# Minibinder variants against a Trueperella helix-turn-helix protein

An isoleucine on a short strand stood out at this site, offering a hydrophobic surface beside a serine-rich helix. It belonged to the target, a helix-turn-helix domain-containing protein from Trueperella.

Target sequence: MVQVVNRELMTMKEVAELARVSSSTISRWVSSGKIPAIVLPSGQIRFVREDIEAMLTPTIATERSADEGESFPSQEGLF

Starting minibinder, 72 residues: SEEELEEIANSLMVYRNSLEAGTGSPARVARILNIIERRIRRMRRRGEISEARFRELLDMIDSIRRLVRRLQ

Predicted complex (target, then binder):
């Protein structure tokens, strides 16, 4: 049925250790929609490692947004 | 194992918080709670969980079931 390699899925404890936060924090992130989670038929919750690592690593888009926020000399005319 | 018990407790917290936030399906959560209860009852029969720990988890499950019934 599902052919997902087990090493691609992480438990909540493993995510908490990777992100250096409590499992309660991860629980709140999941319930508020900040991180995607997989609910197994058993009721266990799993996370895709690639999703977690991408969320913890700055992206080029994030850097581009910071540059845009830094480079607004036209707003100087408003004040 | 203690890791398994911690995982169960953390999962229950997620399901409760999701219902409170309006992001969780009450019907799906109800079915998951039944599965988890059967699992912890089996662990209790095998002596893998203390009476106190079992009661704590069952109380959490019952609390979430009350929320499910209110939302249905």
């Amino acid at each position: 049925m599902v052919q997902v390699v087990n090493r691609e899925l992480m438990t909540m404890k493993e995510v908490a250790e990777l992100a250096r936060v409590s499992s309660s924090t991860i629980s709140r992130w999941v319930s508020s929609g900040k991180i995607p989670a997989i609910v197994l038929p058993s009721g266990q919750i799993r996370f895709v490692r690639e999703d977690i690592e991408a969320m913890l690593t700055p992206t080029i888009a994030t850097e581009r947004s910071a540059d845009e926020g830094e480079s607004f000399p036209s707003q100087e005319g408003l004040f | 194992s203690e890791e398994e018990l911690e995982e169960i407790a953390n999962s229950l917290m997620v399901y409760r918080n999701s219902l409170e936030a309006g992001t969780g399906s009450p019907a799906r959560v109800a079915r998951i709670l039944n599965i988890i209860e059967r699992r912890i009852r089996r662990m209790r029969r095998r002596g893998e969980i203390s009476e106190a720990r079992f009661r704590e988890l069952l109380d959490m499950i019952d609390s979430i079931r009350r929320l499910v019934r209110r939302l249905q």

All structures and changes in binding described here came from calculation, not experiment.

In the starting model, the binder's first helix laid Ser11, Val14 and Tyr15 against that isoleucine, target Ile45, while its second helix met the target loop at Ser42.

## 1. Glu7→Ala + Tyr15→Lys

With Glu7→Ala + Tyr15→Lys in its first helix, the binder was predicted to bind much more weakly than the starting design. Glu7 had formed a salt bridge with target Arg46, and Tyr15 had rested on target Val39 and Ile45 while hydrogen bonding to the Gly43 backbone. The variant could not be placed reliably. Losing the carboxylate, the aromatic ring or both could have been responsible.

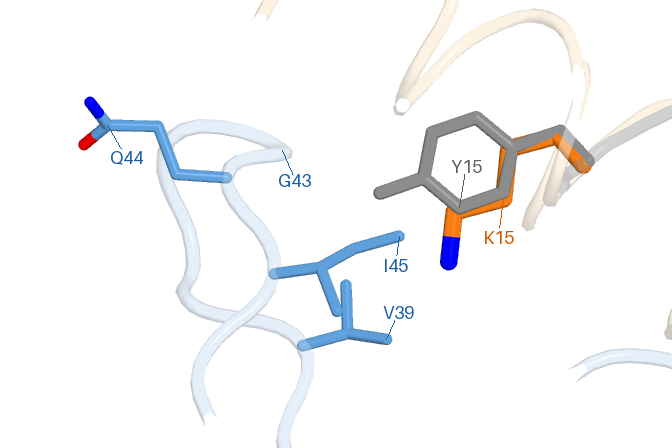
Tyr15→Lys overlaid on the earlier pose, with the old side chain gray, the new one orange and target Val39, Gly43, Gln44 and Ile45 blue. Only one of the repeated predictions is pictured each time, with dashes for its possible hydrogen bonds; the discussion ignores those that don't recur across predictions.

## 2. Arg39→Asn

Arg39→Asn, in the second helix, also gave much weaker predicted binding than the start. The arginine had only grazed target Gln44, yet the variant had no dependable bound arrangement. So slight a contact did not explain so large a loss.

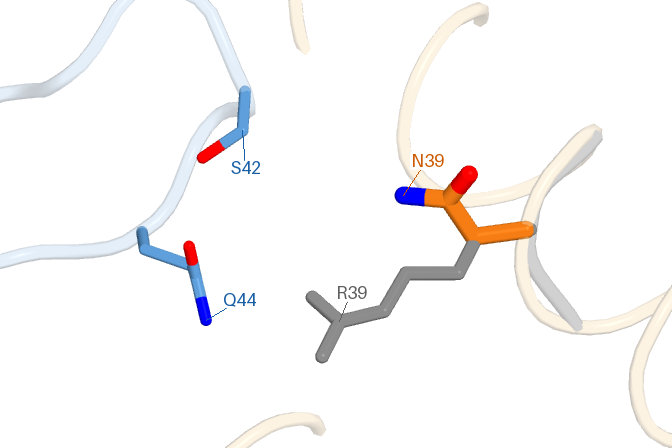
Arg39→Asn overlaid on the earlier pose, near target Ser42 and Gln44.

## 3. Ile35→Tyr

The Ile35→Tyr variant was predicted to bind more weakly than the start. From the second helix, Ile35 had leaned on target Ser42, and with tyrosine the binder's placement became uncertain. The larger ring may have fitted poorly against this loop.

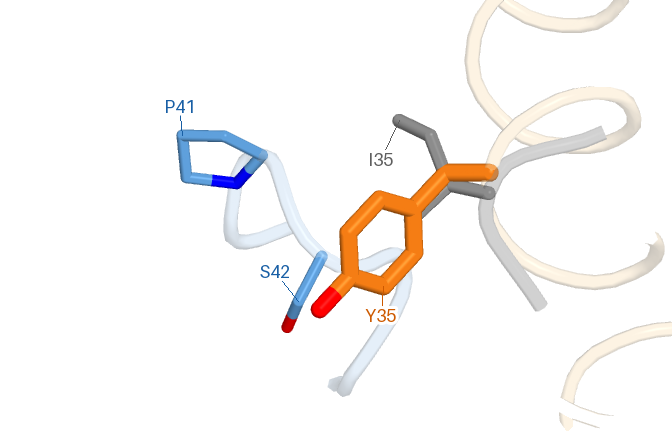
Ile35→Tyr beside target Pro41 and Ser42.

## 4. Glu7→Trp + Ile32→Met

Much weaker binding was predicted for Glu7→Trp + Ile32→Met, leaving the start as the best design so far. Tryptophan could not replace the salt bridge to target Arg46, while Ile32, in the binder's second helix, had only brushed target Val39 and Gly43. No convincing complex emerged. The lost glutamate seemed the likelier cause, but the pair could not be separated.

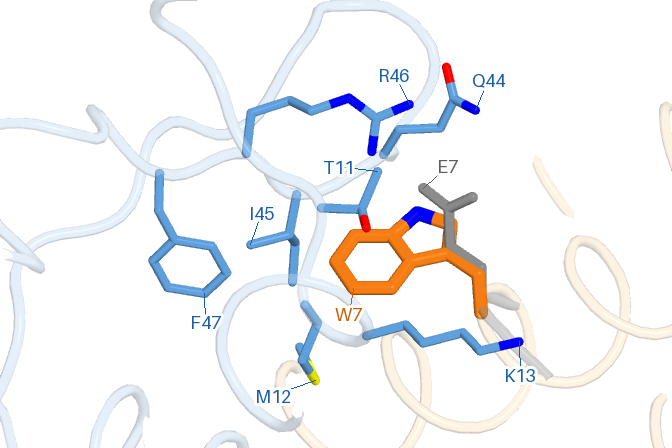
Glu7→Trp overlaid on the earlier pose, with target residues including Met12, Lys13, Gln44 and Arg46.

## 5. Asn17→Asp

Asn17→Asp, in the first helix, was predicted to bind much more tightly and became the best design so far. Asparagine had hovered at the edge of target Ser27, Arg28 and Ser31, whereas aspartate hydrogen bonded to Ser27. Binder Met13, Val14 and Ala21 also gained packing against target Ser23, Met12 and Ser31, respectively.

A carboxylate is a good acceptor for a serine hydroxyl, and it may have helped seat the whole helix. Nearby target Arg28 might also have favored the negative charge, although no salt bridge appeared.

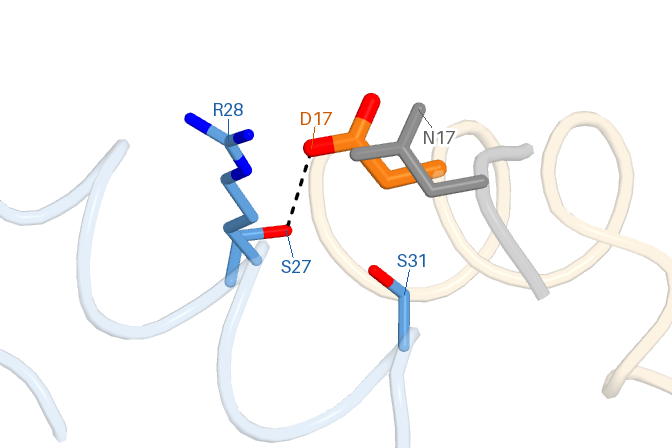
Asn17→Asp facing target Ser27, Arg28 and Ser31.

## 6. Ser11→Glu + Asp17→His

Against the new Asp17 design, Ser11→Glu + Asp17→His was predicted to bind more weakly. Glu11 kept the serine's packing and hydrogen bond at target Ile45 and added contact with Gln44, and His17 still bonded to target Ser27. However, binder Glu7 lost its hold on target Thr11 and Gln44, and binder Met13 left target Ser23. Either larger side chain might have shifted the helix.

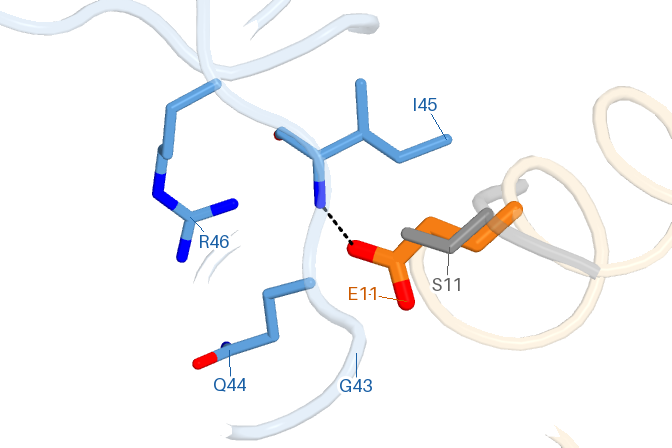
Ser11→Glu alongside target Gly43, Gln44, Ile45 and Arg46.

## 7. Tyr15→Val

Tyr15→Val sharply weakened predicted binding relative to the Asp17 design. Tyrosine had covered target Ile45 and hydrogen bonded to the Gly43 backbone, but valine made no lasting contact. Binder Ser11 switched its hydrogen bond from the backbone of target Ile45 to that of Gly43. Valine, though hydrophobic, has no hydroxyl and was probably too short to reach the strand.

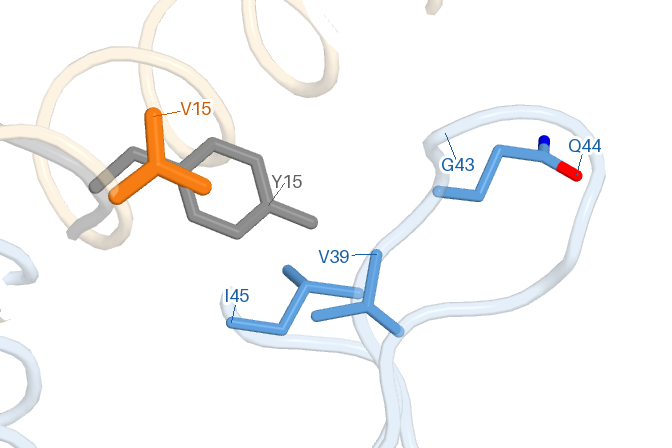
Tyr15→Val opposite target Val39, Gly43, Gln44 and Ile45.

## 8. Gly24→Ala + Asp59→Arg

The Gly24→Ala + Asp59→Arg variant was predicted to bind more tightly, and both substitutions joined Asp17 in the best design so far. Neither position 24, in a loop, nor position 59, in the third helix, touched the target consistently before or after. The contacts therefore offered no explanation. A stiffer loop or a change in overall charge was possible, but neither substitution could be credited alone.

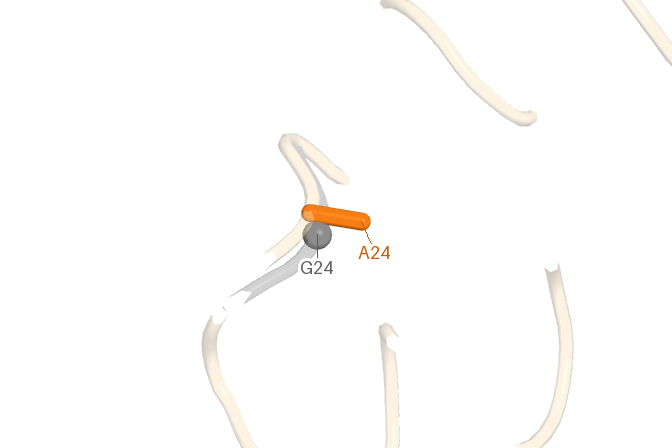
Gly24→Ala, with no target residue close enough to be drawn.

## 9. Asp17→Asn + Thr23→His

Asp17→Asn + Thr23→His was predicted to bind much more weakly than variant 8. Asn17 retained a hydrogen bond to target Ser27, and His23 preserved the loop's bond to the target Ser31 backbone. Binder Ser18 and Ala21, however, no longer lay against that Ser31. The result agreed with a preference for aspartate at position 17, though the histidine may have contributed.

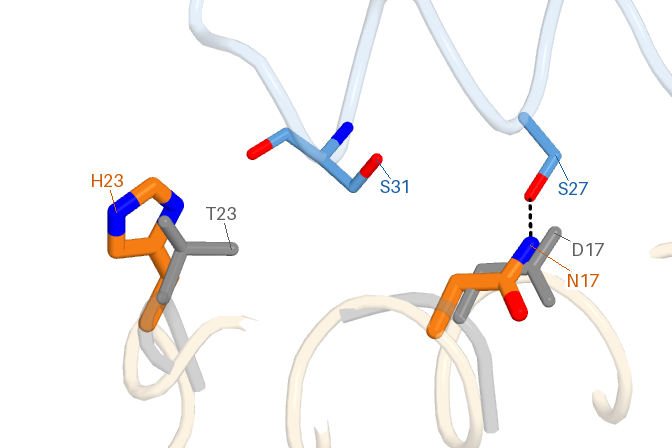
Asp17→Asn + Thr23→His near target Ser27 and Ser31.

## 10. Tyr15→Val

Applied to variant 8, Tyr15→Val again led to much weaker predicted binding. The tyrosine's contacts with target Gly43 and Ile45 vanished, and binder Val14 and Arg39 lost their packing on target Met12 and hydrogen bond to target Gln44, respectively. New contacts from binder Ser11 to target Gly43 and from binder Ile32 to target Val39 apparently could not compensate.

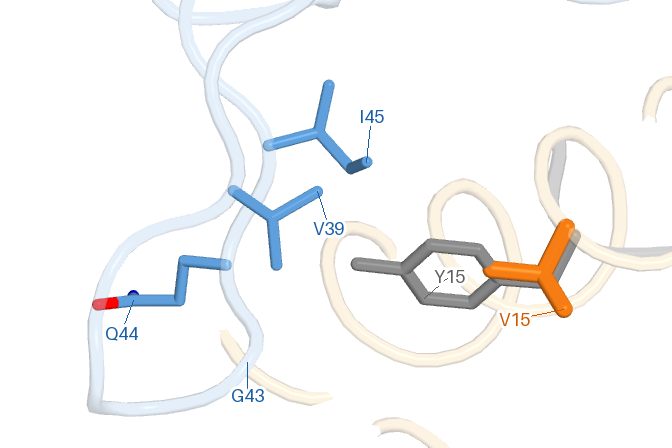
Tyr15→Val with target Val39, Gly43, Gln44 and Ile45.

## 11. Arg39→Asn

Arg39→Asn was predicted to bind more tightly than variant 8 and was carried forward. Arginine had packed against and hydrogen bonded to target Gln44, while the shorter asparagine bonded to the target Ser42 backbone. Binder Ser11 gained packing on target Gln44. Binder Glu7 traded its bonds to target Gln44 and Arg46 for hydrogen bonds to the backbone of target Met12 and Lys13.

The same substitution had fared badly in variant 2. Its value thus seemed to depend on the substitutions accepted since, perhaps because a better seated binder let the short amide reach the loop.

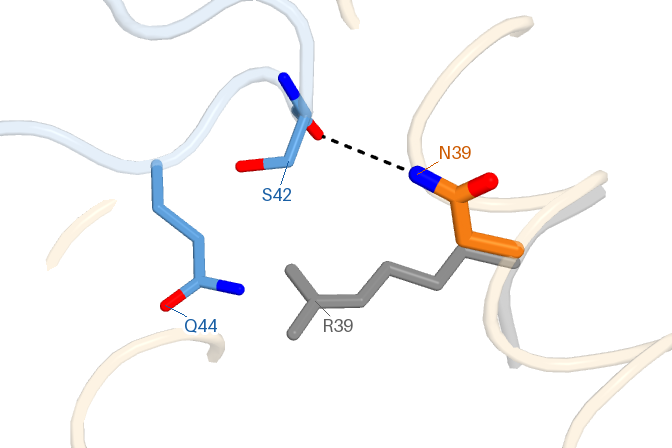
Arg39→Asn beside target Ser42 and Gln44.

## 12. Glu7→Leu

Compared with variant 11, now the best design so far, Glu7→Leu was predicted to bind much more weakly. Glutamate had touched target Thr11 and bonded to the backbone of Met12 and Lys13, at the start of a target helix. Exposed backbone NH groups in such places suit a carboxylate. Leucine's side chain cannot accept those bonds, which may be why no reliable pose was found.

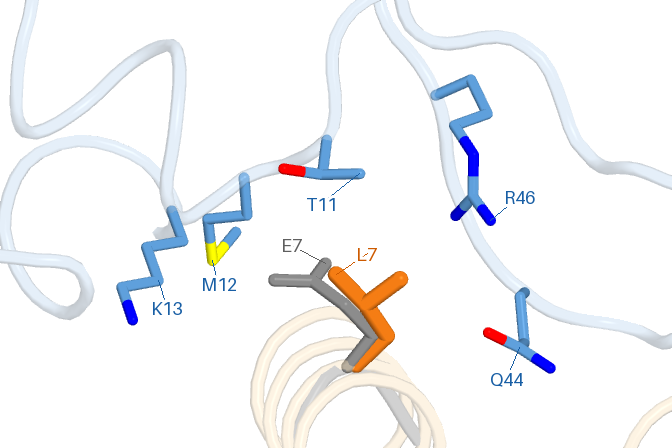
Glu7→Leu overlaid on the earlier pose, near target Thr11, Met12, Lys13, Gln44 and Arg46.

## 13. Glu7→Trp

Predicted binding also fell steeply with Glu7→Trp. The ring settled against target Met12 and Lys13 but made none of the glutamate's hydrogen bonds. Binder Ile8 and Ser11 came away from target Gln44, and Ser11 lost its bond to the target Ile45 backbone. Hydrophobic bulk appeared to be a poor substitute for polar bonding here.

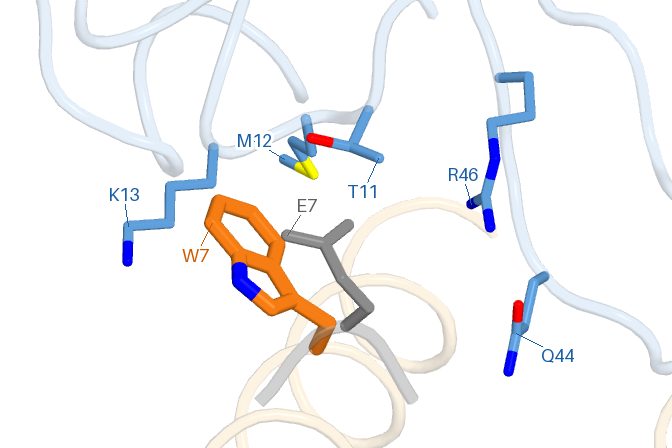
Glu7→Trp among target Thr11, Met12, Lys13, Gln44 and Arg46.

## 14. Ile32→Leu

Ile32→Leu left predicted binding essentially unchanged and was not kept. The side chain's contact moved from target Gly43 to Val39, while binder Val14 lost touch with target Met12. This part of the interface seemed to tolerate a differently branched residue of equal size.

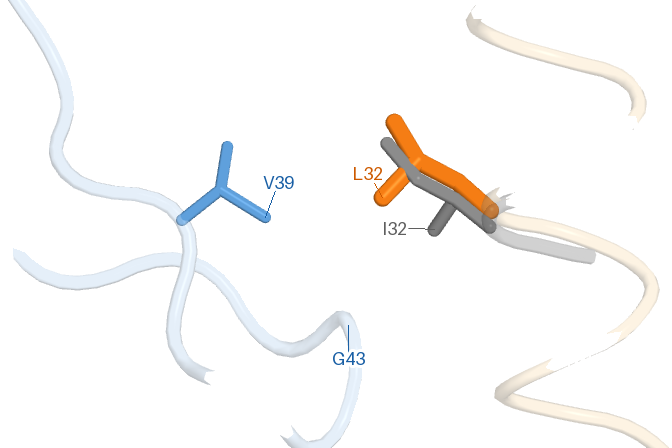
Ile32→Leu near target Val39 and Gly43.

## 15. Ile36→Leu

With Ile36→Leu in its second helix, the binder was predicted to bind about as tightly as variant 11, which remained the best design so far. Both side chains rested on target Gly43. Glycine offers only backbone to pack against, so the exact branching probably mattered little.

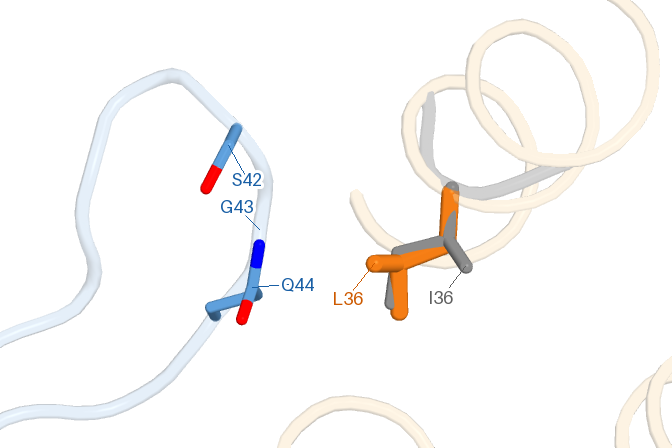
Ile36→Leu next to target Ser42, Gly43 and Gln44.

## 16. Tyr15→Val

Introduced into variant 11, Tyr15→Val was once more predicted to bind much more weakly. Valine kept neither the packing on target Gly43 and Ile45 nor the hydrogen bond to the Gly43 backbone. Binder Glu7 returned to target Arg46 and gave up the backbone of Met12 and Lys13, suggesting that the tyrosine also helped position the rest of the helix.

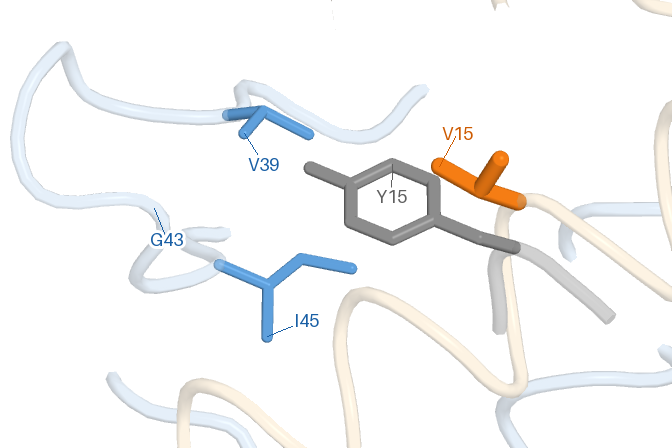
Tyr15→Val facing target Val39, Gly43 and Ile45.

## The resulting design

Variant 11 was the best overall, carrying Asn17→Asp + Gly24→Ala + Arg39→Asn + Asp59→Arg. It was predicted to bind much more tightly than the start, and its interface was modelled with confidence.

Final sequence: SEEELEEIANSLMVYRDSLEAGTASPARVARILNIIERNIRRMRRRGEISEARFRELLRMIDSIRRLVRRLQ

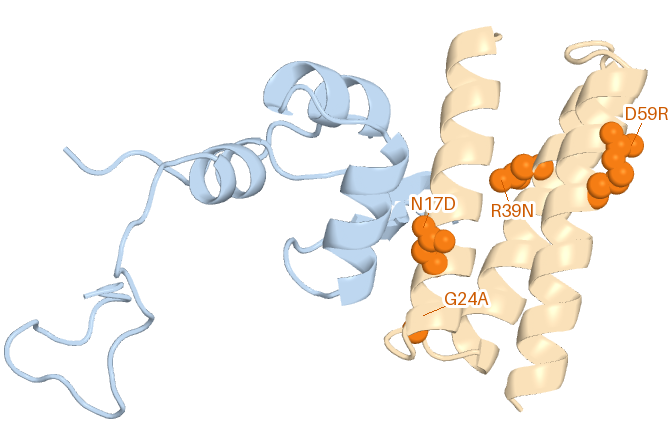
The final complex, with the target pale blue, the binder pale orange and the side chains that differ from the start as orange spheres.

## What this target wants from a binder

The predictions favored a first helix that bridged the target's strand and helices, with Ser11, Met13 and Val14 supplying close packing. Binder position 15 called for tyrosine, long enough to cover target Ile45 and bond to the Gly43 backbone. Position 17 did best with aspartate, a short acidic partner for target Ser27. Position 7 favored glutamate, able to engage target Arg46 or the backbone of Met12 and Lys13.

On the binder's second helix, isoleucine and leucine served equally at positions 32 and 36, and isoleucine was preferred to tyrosine at 35. Asparagine at 39 helped only once Asp17, Ala24 and Arg59 were present, the last two having been favored as a pair without steady target contact.

The predictions argued most clearly against shortening binder Tyr15 to valine and against replacing Glu7 with a hydrophobic residue. Variants that gave up Asp17 also fared worse, though each carried a second substitution.